Side-chain swaps in a minibinder against a RadC-like JAB domain protein

The starting design is a 74-residue minibinder that lays its first strand alongside a strand of the target, a RadC-like JAB domain-containing protein from an Actinomycetes bacterium. All structures are predicted, and every change in binding is a computational model's estimate rather than a measurement.

Target: MLRTLRAPVYVPSPHIDPITTPQHALAVFSLAIRRPLCPELLVIMLDSQFCGVGLLSFDLDAPLSNVLDQAVGMCSATDVATSIIAASVKPQPAHVDTDNSEWQFMRETCRRAGITALDWYVITSGAVTCPSRR

Starting design: RARILLMPRPGKREVVAVEVGPDGELRPEPNRNSSNLDRYDVRIERDGDRVKIRVRPKSSSEWTELSFRQPRPQ

Predicted complex (target, then binder):
């Protein structure tokens, strides 16, 4: 079946197409991710219709709390972004317990700032996982 | 270090990156992934506390935009 063998890469259009599936989110992240992989946090800011309004990249050379504070601050600065989908890029994988703990911390940090963290992905050189969908 | 990424062509796998400097200065970042600034117009405007970043392919009349308030130090 042609769709199975050579499915086109679909990237949701900002402001128009809602980002509702992991495939949508990963397509957007694939535009931004540095190659070769380096430690970074990628953030899709979403409006109330779950359409992308902006995409952010942060170097992970600071504590995760500082990076998340910047991300939620930018959401507020747009006046329209109310939720995020994010991805941690980890060229070397961490232990799964670390990834789960970071997800809980990030979810709570966003919640305290009035921003909904919808999904969290971990991208390594060999795999993509989603601690938020367990 | 933070970067703002815009998609100038719907349906194409391209982004234009704008780096946020330590003082809040916004500068287009050349050669991030597949970016090629020579093919794009990038316009950054300030109006009071609002900033607009607009990008378009040089071949297009349509802009992709992000607007936001720039944080101010106290």
């Amino acid at each position: 079946m042609l769709r199975t063998l050579r499915a086109p890469v679909y990237v949701p259009s900002p402001h128009i197409d809602p980002i509702t599936t992991p495939q949508h989110a990963l397509a957007v992240f694939s535009l931004a991710i540095r190659r070769p992989l380096c430690p970074e946090l990628l953030v899709i800011m979403l409006d109330s219709q779950f359409c992308g309004v902006g995409l952010l990249s942060f170097d992970l050379d600071a504590p995760l709390s500082n990076v998340l504070d910047q991300a939620v601050g930018m959401c507020s600065a747009t006046d329209v972004a109310t939720s995020i989908i994010a991805a941690s890029v980890k060229p070397q994988p961490a232990h799964v317990d670390t990834d789960n703990s970071e997800w809980q911390f990030m979810r709570e940090t966003c919640r305290r700032a009035g921003i909904t963290a919808l999904d969290w992905y971990v991208i390594t050189s060999g795999a993509v996982t989603c601690p938020s969908r367990r | 270090r933070a970067r703002i990424l815009l998609m100038p062509r719907p349906g194409k796998r391209e982004v234009v990156a704008v780096e946020v400097g330590p003082d809040g200065e916004l500068r287009p970042e050349p050669n991030r992934n597949s970016s090629n600034l020579d093919r794009y117009d990038v316009r950054i405007e300030r109006d009071g506390d609002r900033v607009k970043i607009r990008v378009r392919p040089k071949s297009s009349s349509e802009w992709t935009e992000l607007s936001f308030r720039q944080p101010r130090p106290q």

Binder R1, R3 and L5 form backbone hydrogen bonds with target D59, S57 and L55. Binder M7, R13 and V15 gather around target L31. On the binder's sixth strand, F68 rests against target M74, A77 and T78, while R69 joins binder R50 in pairing with target D79. All swaps below are in the binder.

The mutant R3→E/E65→T leaves the modelled interaction about the same. In the first strand, R3 bridges to target D59 but lies near the like charge of target R34. Glutamate bridges to R34 instead and keeps the backbone bond to target S57, so one ion pair may simply replace another. Position 65 only grazes target H15 with either side chain. The starting design remains the running best.

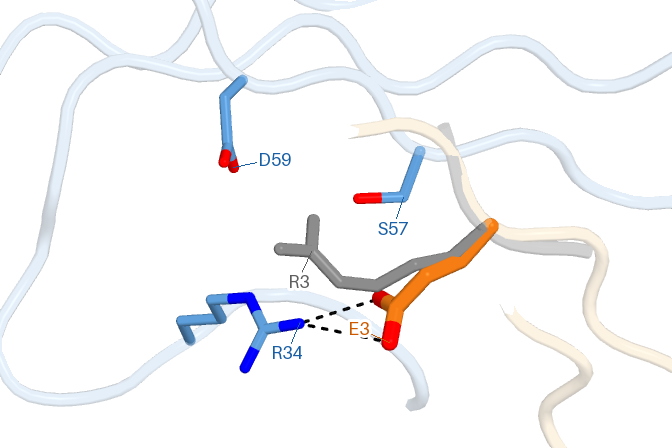
R3→E beside target R34, S57 and D59, with the old side chain in gray, the new one in orange and target residues in blue. These views use one predicted model apiece and draw its polar contacts as dashes; the text goes by what most predictions agree on, which may be fewer bonds.

With E29→D/S67→R, the modelled interaction is again essentially unchanged. Neither acid at position 29 holds a target contact, and position 67 stays at the fringe of target A77 and T78. Binder R50 loses its salt bridge to target D79 without evident cost. Neither swap is kept.

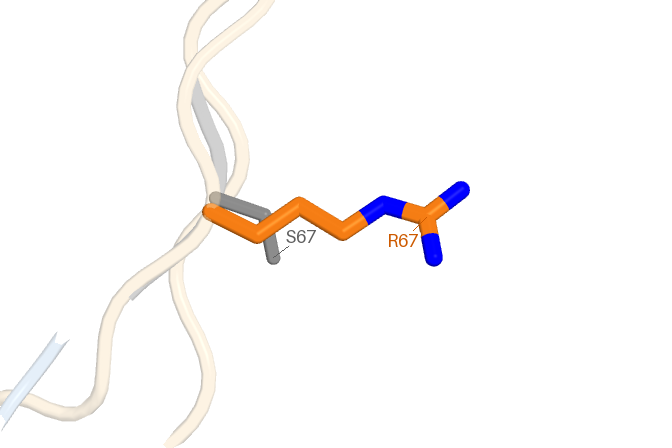
S67→R, with no target residue close enough to be drawn.

P57→A makes the modelled interaction stronger and becomes the running best. This fifth-strand position has no lasting target contact before or after, although binder R13 gains a hydrogen bond to the backbone of target P8. Alanine restores the backbone NH that proline lacks, so the benefit may come indirectly from a more regular strand.

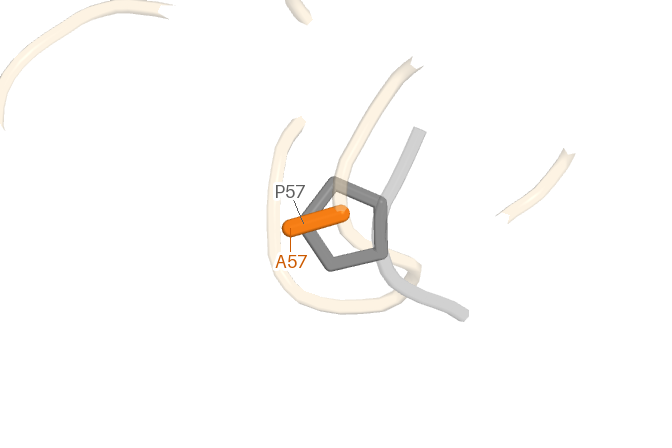
P57→A, with no target residue near enough to show.

R3→Y makes no appreciable difference to the modelled interaction and is set aside. Tyrosine gives up the salt bridge to target D59, but hydrogen-bonds to target R34 and lies against target S57. The backbone bond to S57 survives with arginine, glutamate and tyrosine, suggesting that strand pairing matters more here than the side chain.

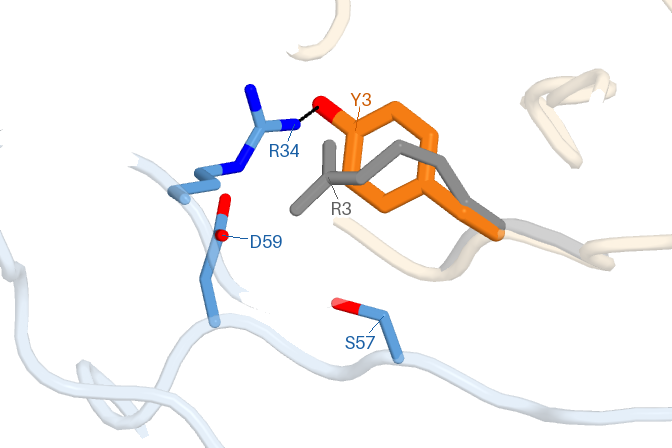
R3→Y with target R34, S57 and D59.

For S67→Y/P71→V, the modelled interaction gets weaker, and the running best stands. Tyrosine skims target A77 and T78 just as serine does, and loop position 71 stays out of contact. The bridge from binder R50 to target D79 disappears, but the same loss was harmless earlier, so the contacts do not explain the decline.

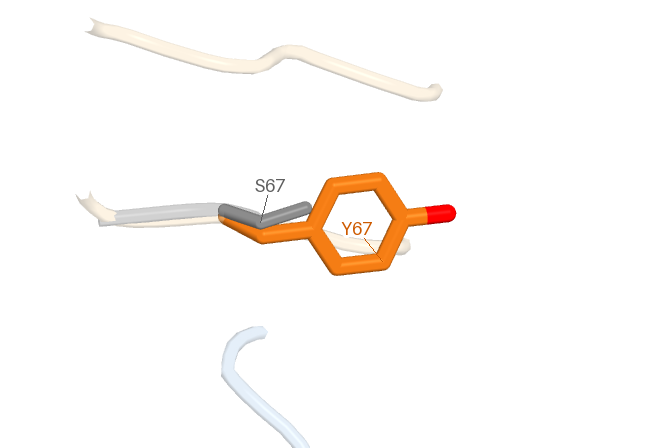
S67→Y, with no target residue within drawing distance.

The mutant R9→Q/E65→K leaves the modelled interaction level and is not kept. Glutamine loses the contacts that R9 makes with target P14 and I16. Position 65 loses a backbone hydrogen bond to target H15, with lysine only brushing H15 and target V53. A new bond from binder N33 to the backbone of target L31 may partly compensate.

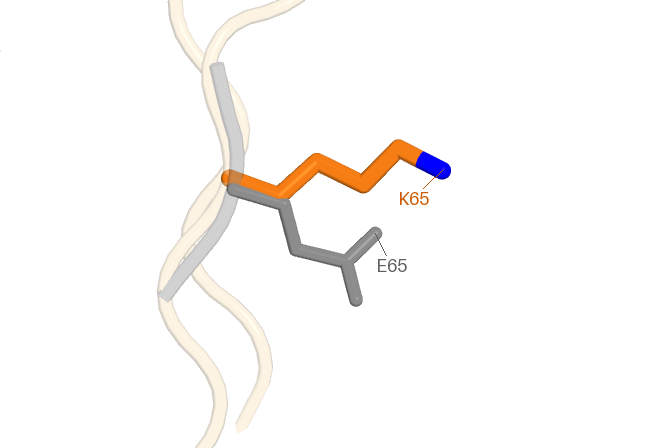
E65→K, with no target residue close enough to appear.

M7→Q/F68→M strengthens the modelled interaction, and both swaps enter the running best. Loop residue M7 touches target P14 and L55 at this stage, whereas glutamine touches P14 and target L31. M68 covers the same target M74, A77 and T78 as phenylalanine, and its flexible chain may fit that helix more easily. Binder I4, R13 and Q74 also gain contacts with target L56, S30 and Q70, respectively. Neither swap can be credited alone.

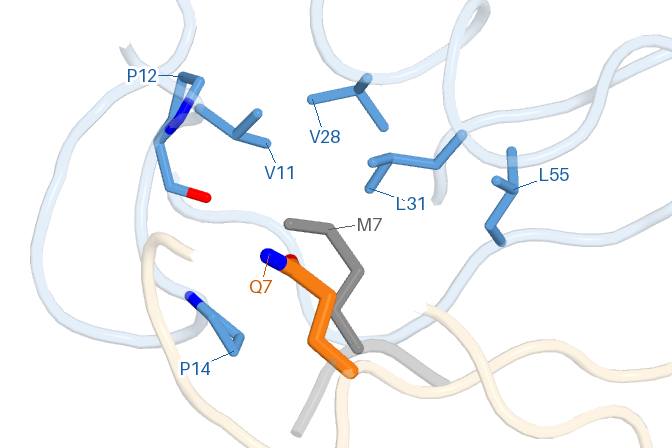
M7→Q among target residues including P14, L31 and L55.

After V15→L, the modelled interaction holds steady. The longer loop side chain keeps target L31 and reaches target A32, while binder I4 loses touch with target L56. Either aliphatic residue appears to suit this nonpolar spot, and valine stays.

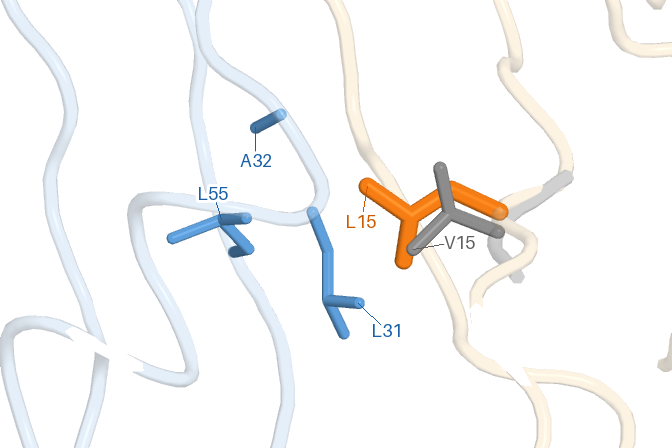
V15→L next to target L31, A32 and L55.

G11→N has little effect on the modelled interaction and is dropped. The backbone of this loop glycine hydrogen-bonds to target S13. Asparagine loses that bond and makes only glancing contact with target Y10, V11 and S13, suggesting that the bond is dispensable.

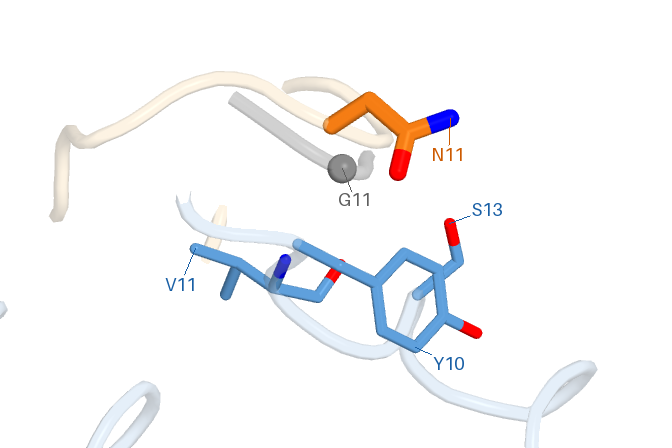
G11→N near target Y10, V11 and S13.

G11→R likewise leaves the modelled interaction where it was. Arginine retains the backbone bond to target S13, leans on target Y10 and forms a salt bridge with target D17. These additions may be offset by the cost of ordering a long side chain on a loop. Glycine is retained.

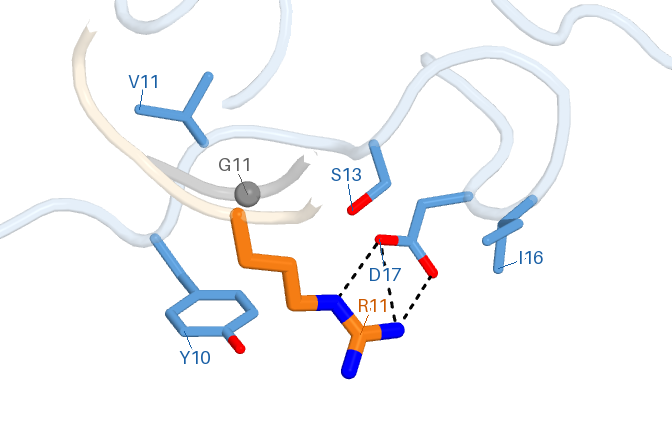
G11→R with target Y10, S13 and D17 among the residues drawn.

The pair G11→A/R69→K produces no clear change in the modelled interaction and is not carried forward. Alanine has no stable target contact. K69 keeps the backbone bond and side-chain contact with target A77, but loses arginine's hydrogen bond to target S76 and salt bridge to target D79. Those polar contacts appear expendable in this mutant.

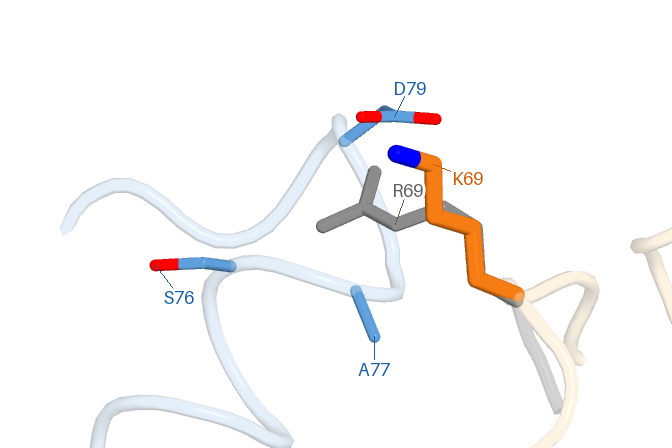
R69→K beside target S76, A77 and D79.

With R1→G/K12→P/R13→N/S35→V, the modelled interaction gets stronger, giving a new running best. G1 keeps the strand pairing with target D59 and adds another hydrogen bond to it through its backbone. N13 sits against target V11, in place of arginine's contacts with target P8, S30 and L31. P12 and V35 have no persistent target contacts, while binder R9 now lies along target S13, P14 and I16. Proline may help shape the loop, but the swaps' contributions cannot be separated.

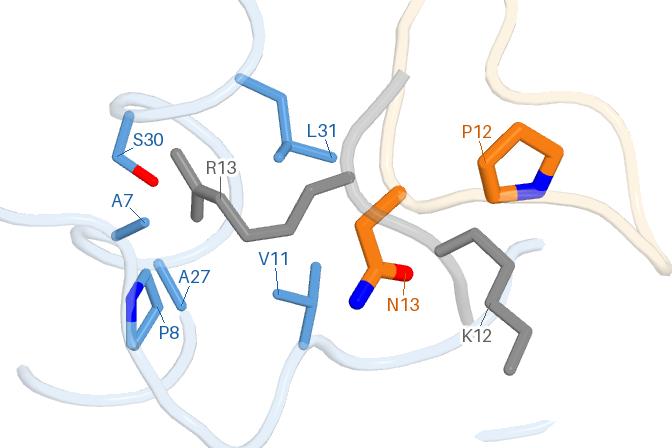
R13→N and K12→P near target residues including P8, V11, S30 and L31.

N33→M/L66→W makes the modelled interaction much weaker, with no reliable placement of the binder, and is discarded. In the running best, loop residue N33 hydrogen-bonds to the backbone of target I33 and R35, and sixth-strand L66 contacts target T78. Methionine lacks the amide for such bonds, and tryptophan may be too bulky. Either could be responsible.

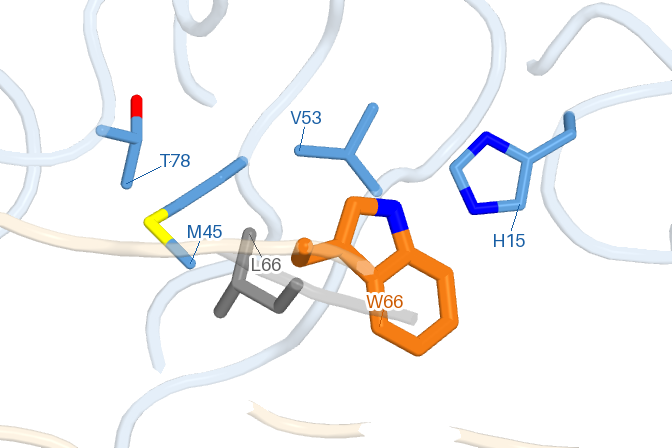
L66→W laid onto the earlier design's pose, with target H15, M45, V53 and T78.

For L6→Y/R9→Q/R32→Q/L66→A, the modelled interaction weakens sharply and the binding mode becomes uncertain, so the running best is unchanged. R32→Q removes the charge that pairs with target E40, from a residue that also contacts target A32 and R34. L66→A shortens the side chain meeting target T78, and L6→Y adds bulk near target V53 and G54. R9→Q was tolerated in an earlier mutant, but no single cause is isolated.

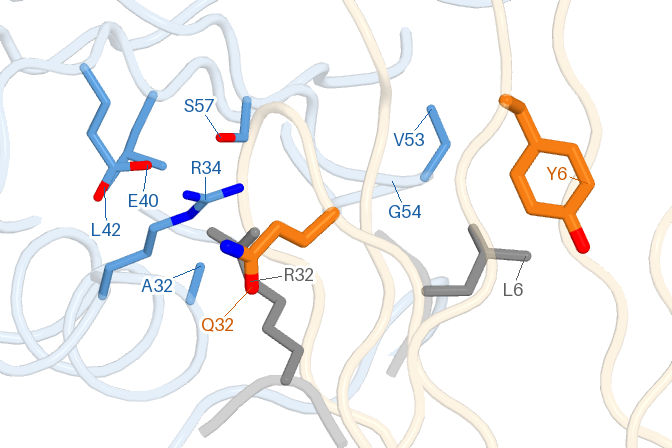
R32→Q and L6→Y laid onto the earlier design's pose, near target A32, R34, E40, V53 and G54.

Q7→G/E14→K/R50→Q/L66→I also gives a far weaker modelled interaction, without a dependable pose, and is not kept. Glycine removes the side chain touching target P14 and L31, and position 14 reverses charge at the edge of L31. Glutamine cannot reproduce the ion pair between binder R50 and target D79, while isoleucine changes the shape presented to target T78. All three mutants replacing L66 fare badly, though each carries other swaps.

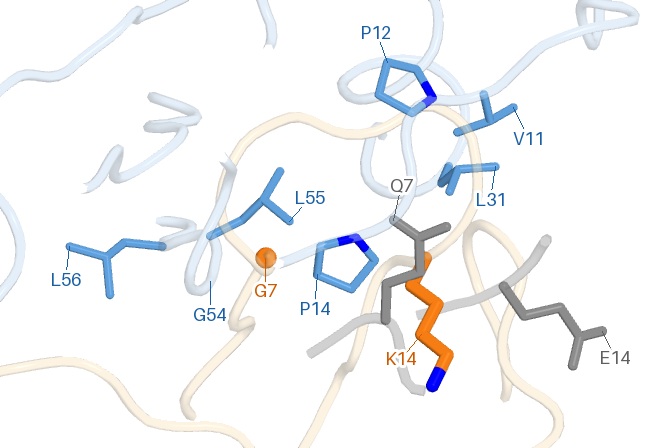
Q7→G and E14→K laid onto the earlier design's pose, with target residues including P14 and L31.

R50→K alone greatly weakens the modelled interaction and leaves the binder's position unresolved, so arginine stays. Lysine preserves the charge facing target D79 but lacks arginine's reach and flat hydrogen-bonding group. Since an earlier mutant lost this salt bridge harmlessly, the bridge is an incomplete explanation, and R50 may also support the binder's own structure.

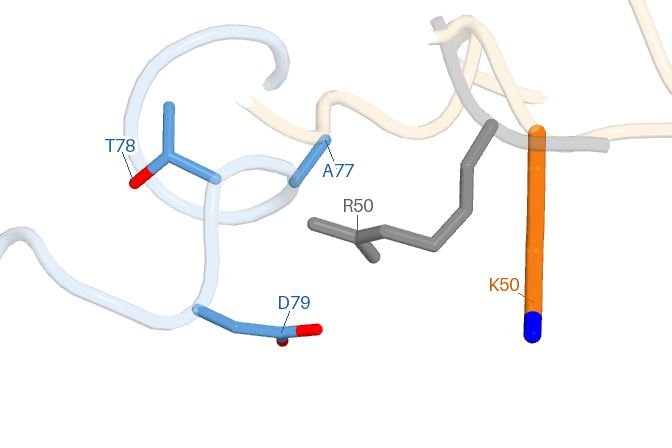
R50→K near target A77, T78 and D79.

With R69→Y, the modelled interaction is much weaker, no trustworthy pose emerges, and the swap is rejected. R69 hugs target A77 and bridges to target D79. Lysine was tolerated in an earlier background even without that bridge, so the site may prefer a flexible, positive side chain to a neutral ring.

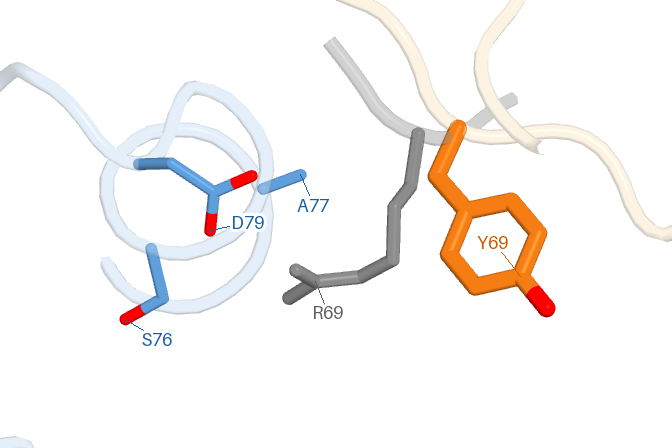
R69→Y laid onto the earlier design's pose, beside target S76, A77 and D79.

The best design overall carries R1→G/M7→Q/K12→P/R13→N/S35→V/P57→A/F68→M. Its modelled interaction is much stronger than that of the start, and its interface is predicted with confidence.

Final design: GARILLQPRPGPNEVVAVEVGPDGELRPEPNRNSVNLDRYDVRIERDGDRVKIRVRAKSSSEWTELSMRQPRPQ

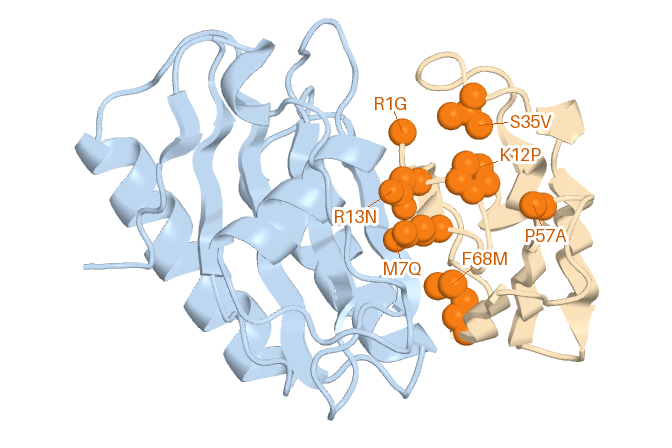
The whole final complex, with the target pale blue, the binder pale orange and side chains that differ from the start as orange spheres.

The predictions favor a binder whose positions 1, 3 and 5 pair through the backbone with target D59, S57 and L55, with small glycine acceptable at 1 and varied side chains at 3. They favor nonpolar cover for the hydrophobic surfaces: binder A2 on target F58, L5 on target A32 and L55, valine or leucine at 15 on target L31, and I4, L66 and M68 around target M74, A77 and T78. Binder Q7, R9 and N13 line the target loop from V11 to I16, where extra contacts from position 11 bring no predicted gain. Binder R32 and N33 supply a charge for target E40 and an amide for the nearby target backbone, and like L66 they are safest retained, although none is tested alone. Near target D79, the predictions favor arginine at 50 and arginine or lysine at 69. Lysine at 50, tyrosine at 69 and proline in the strand at 57 are best avoided.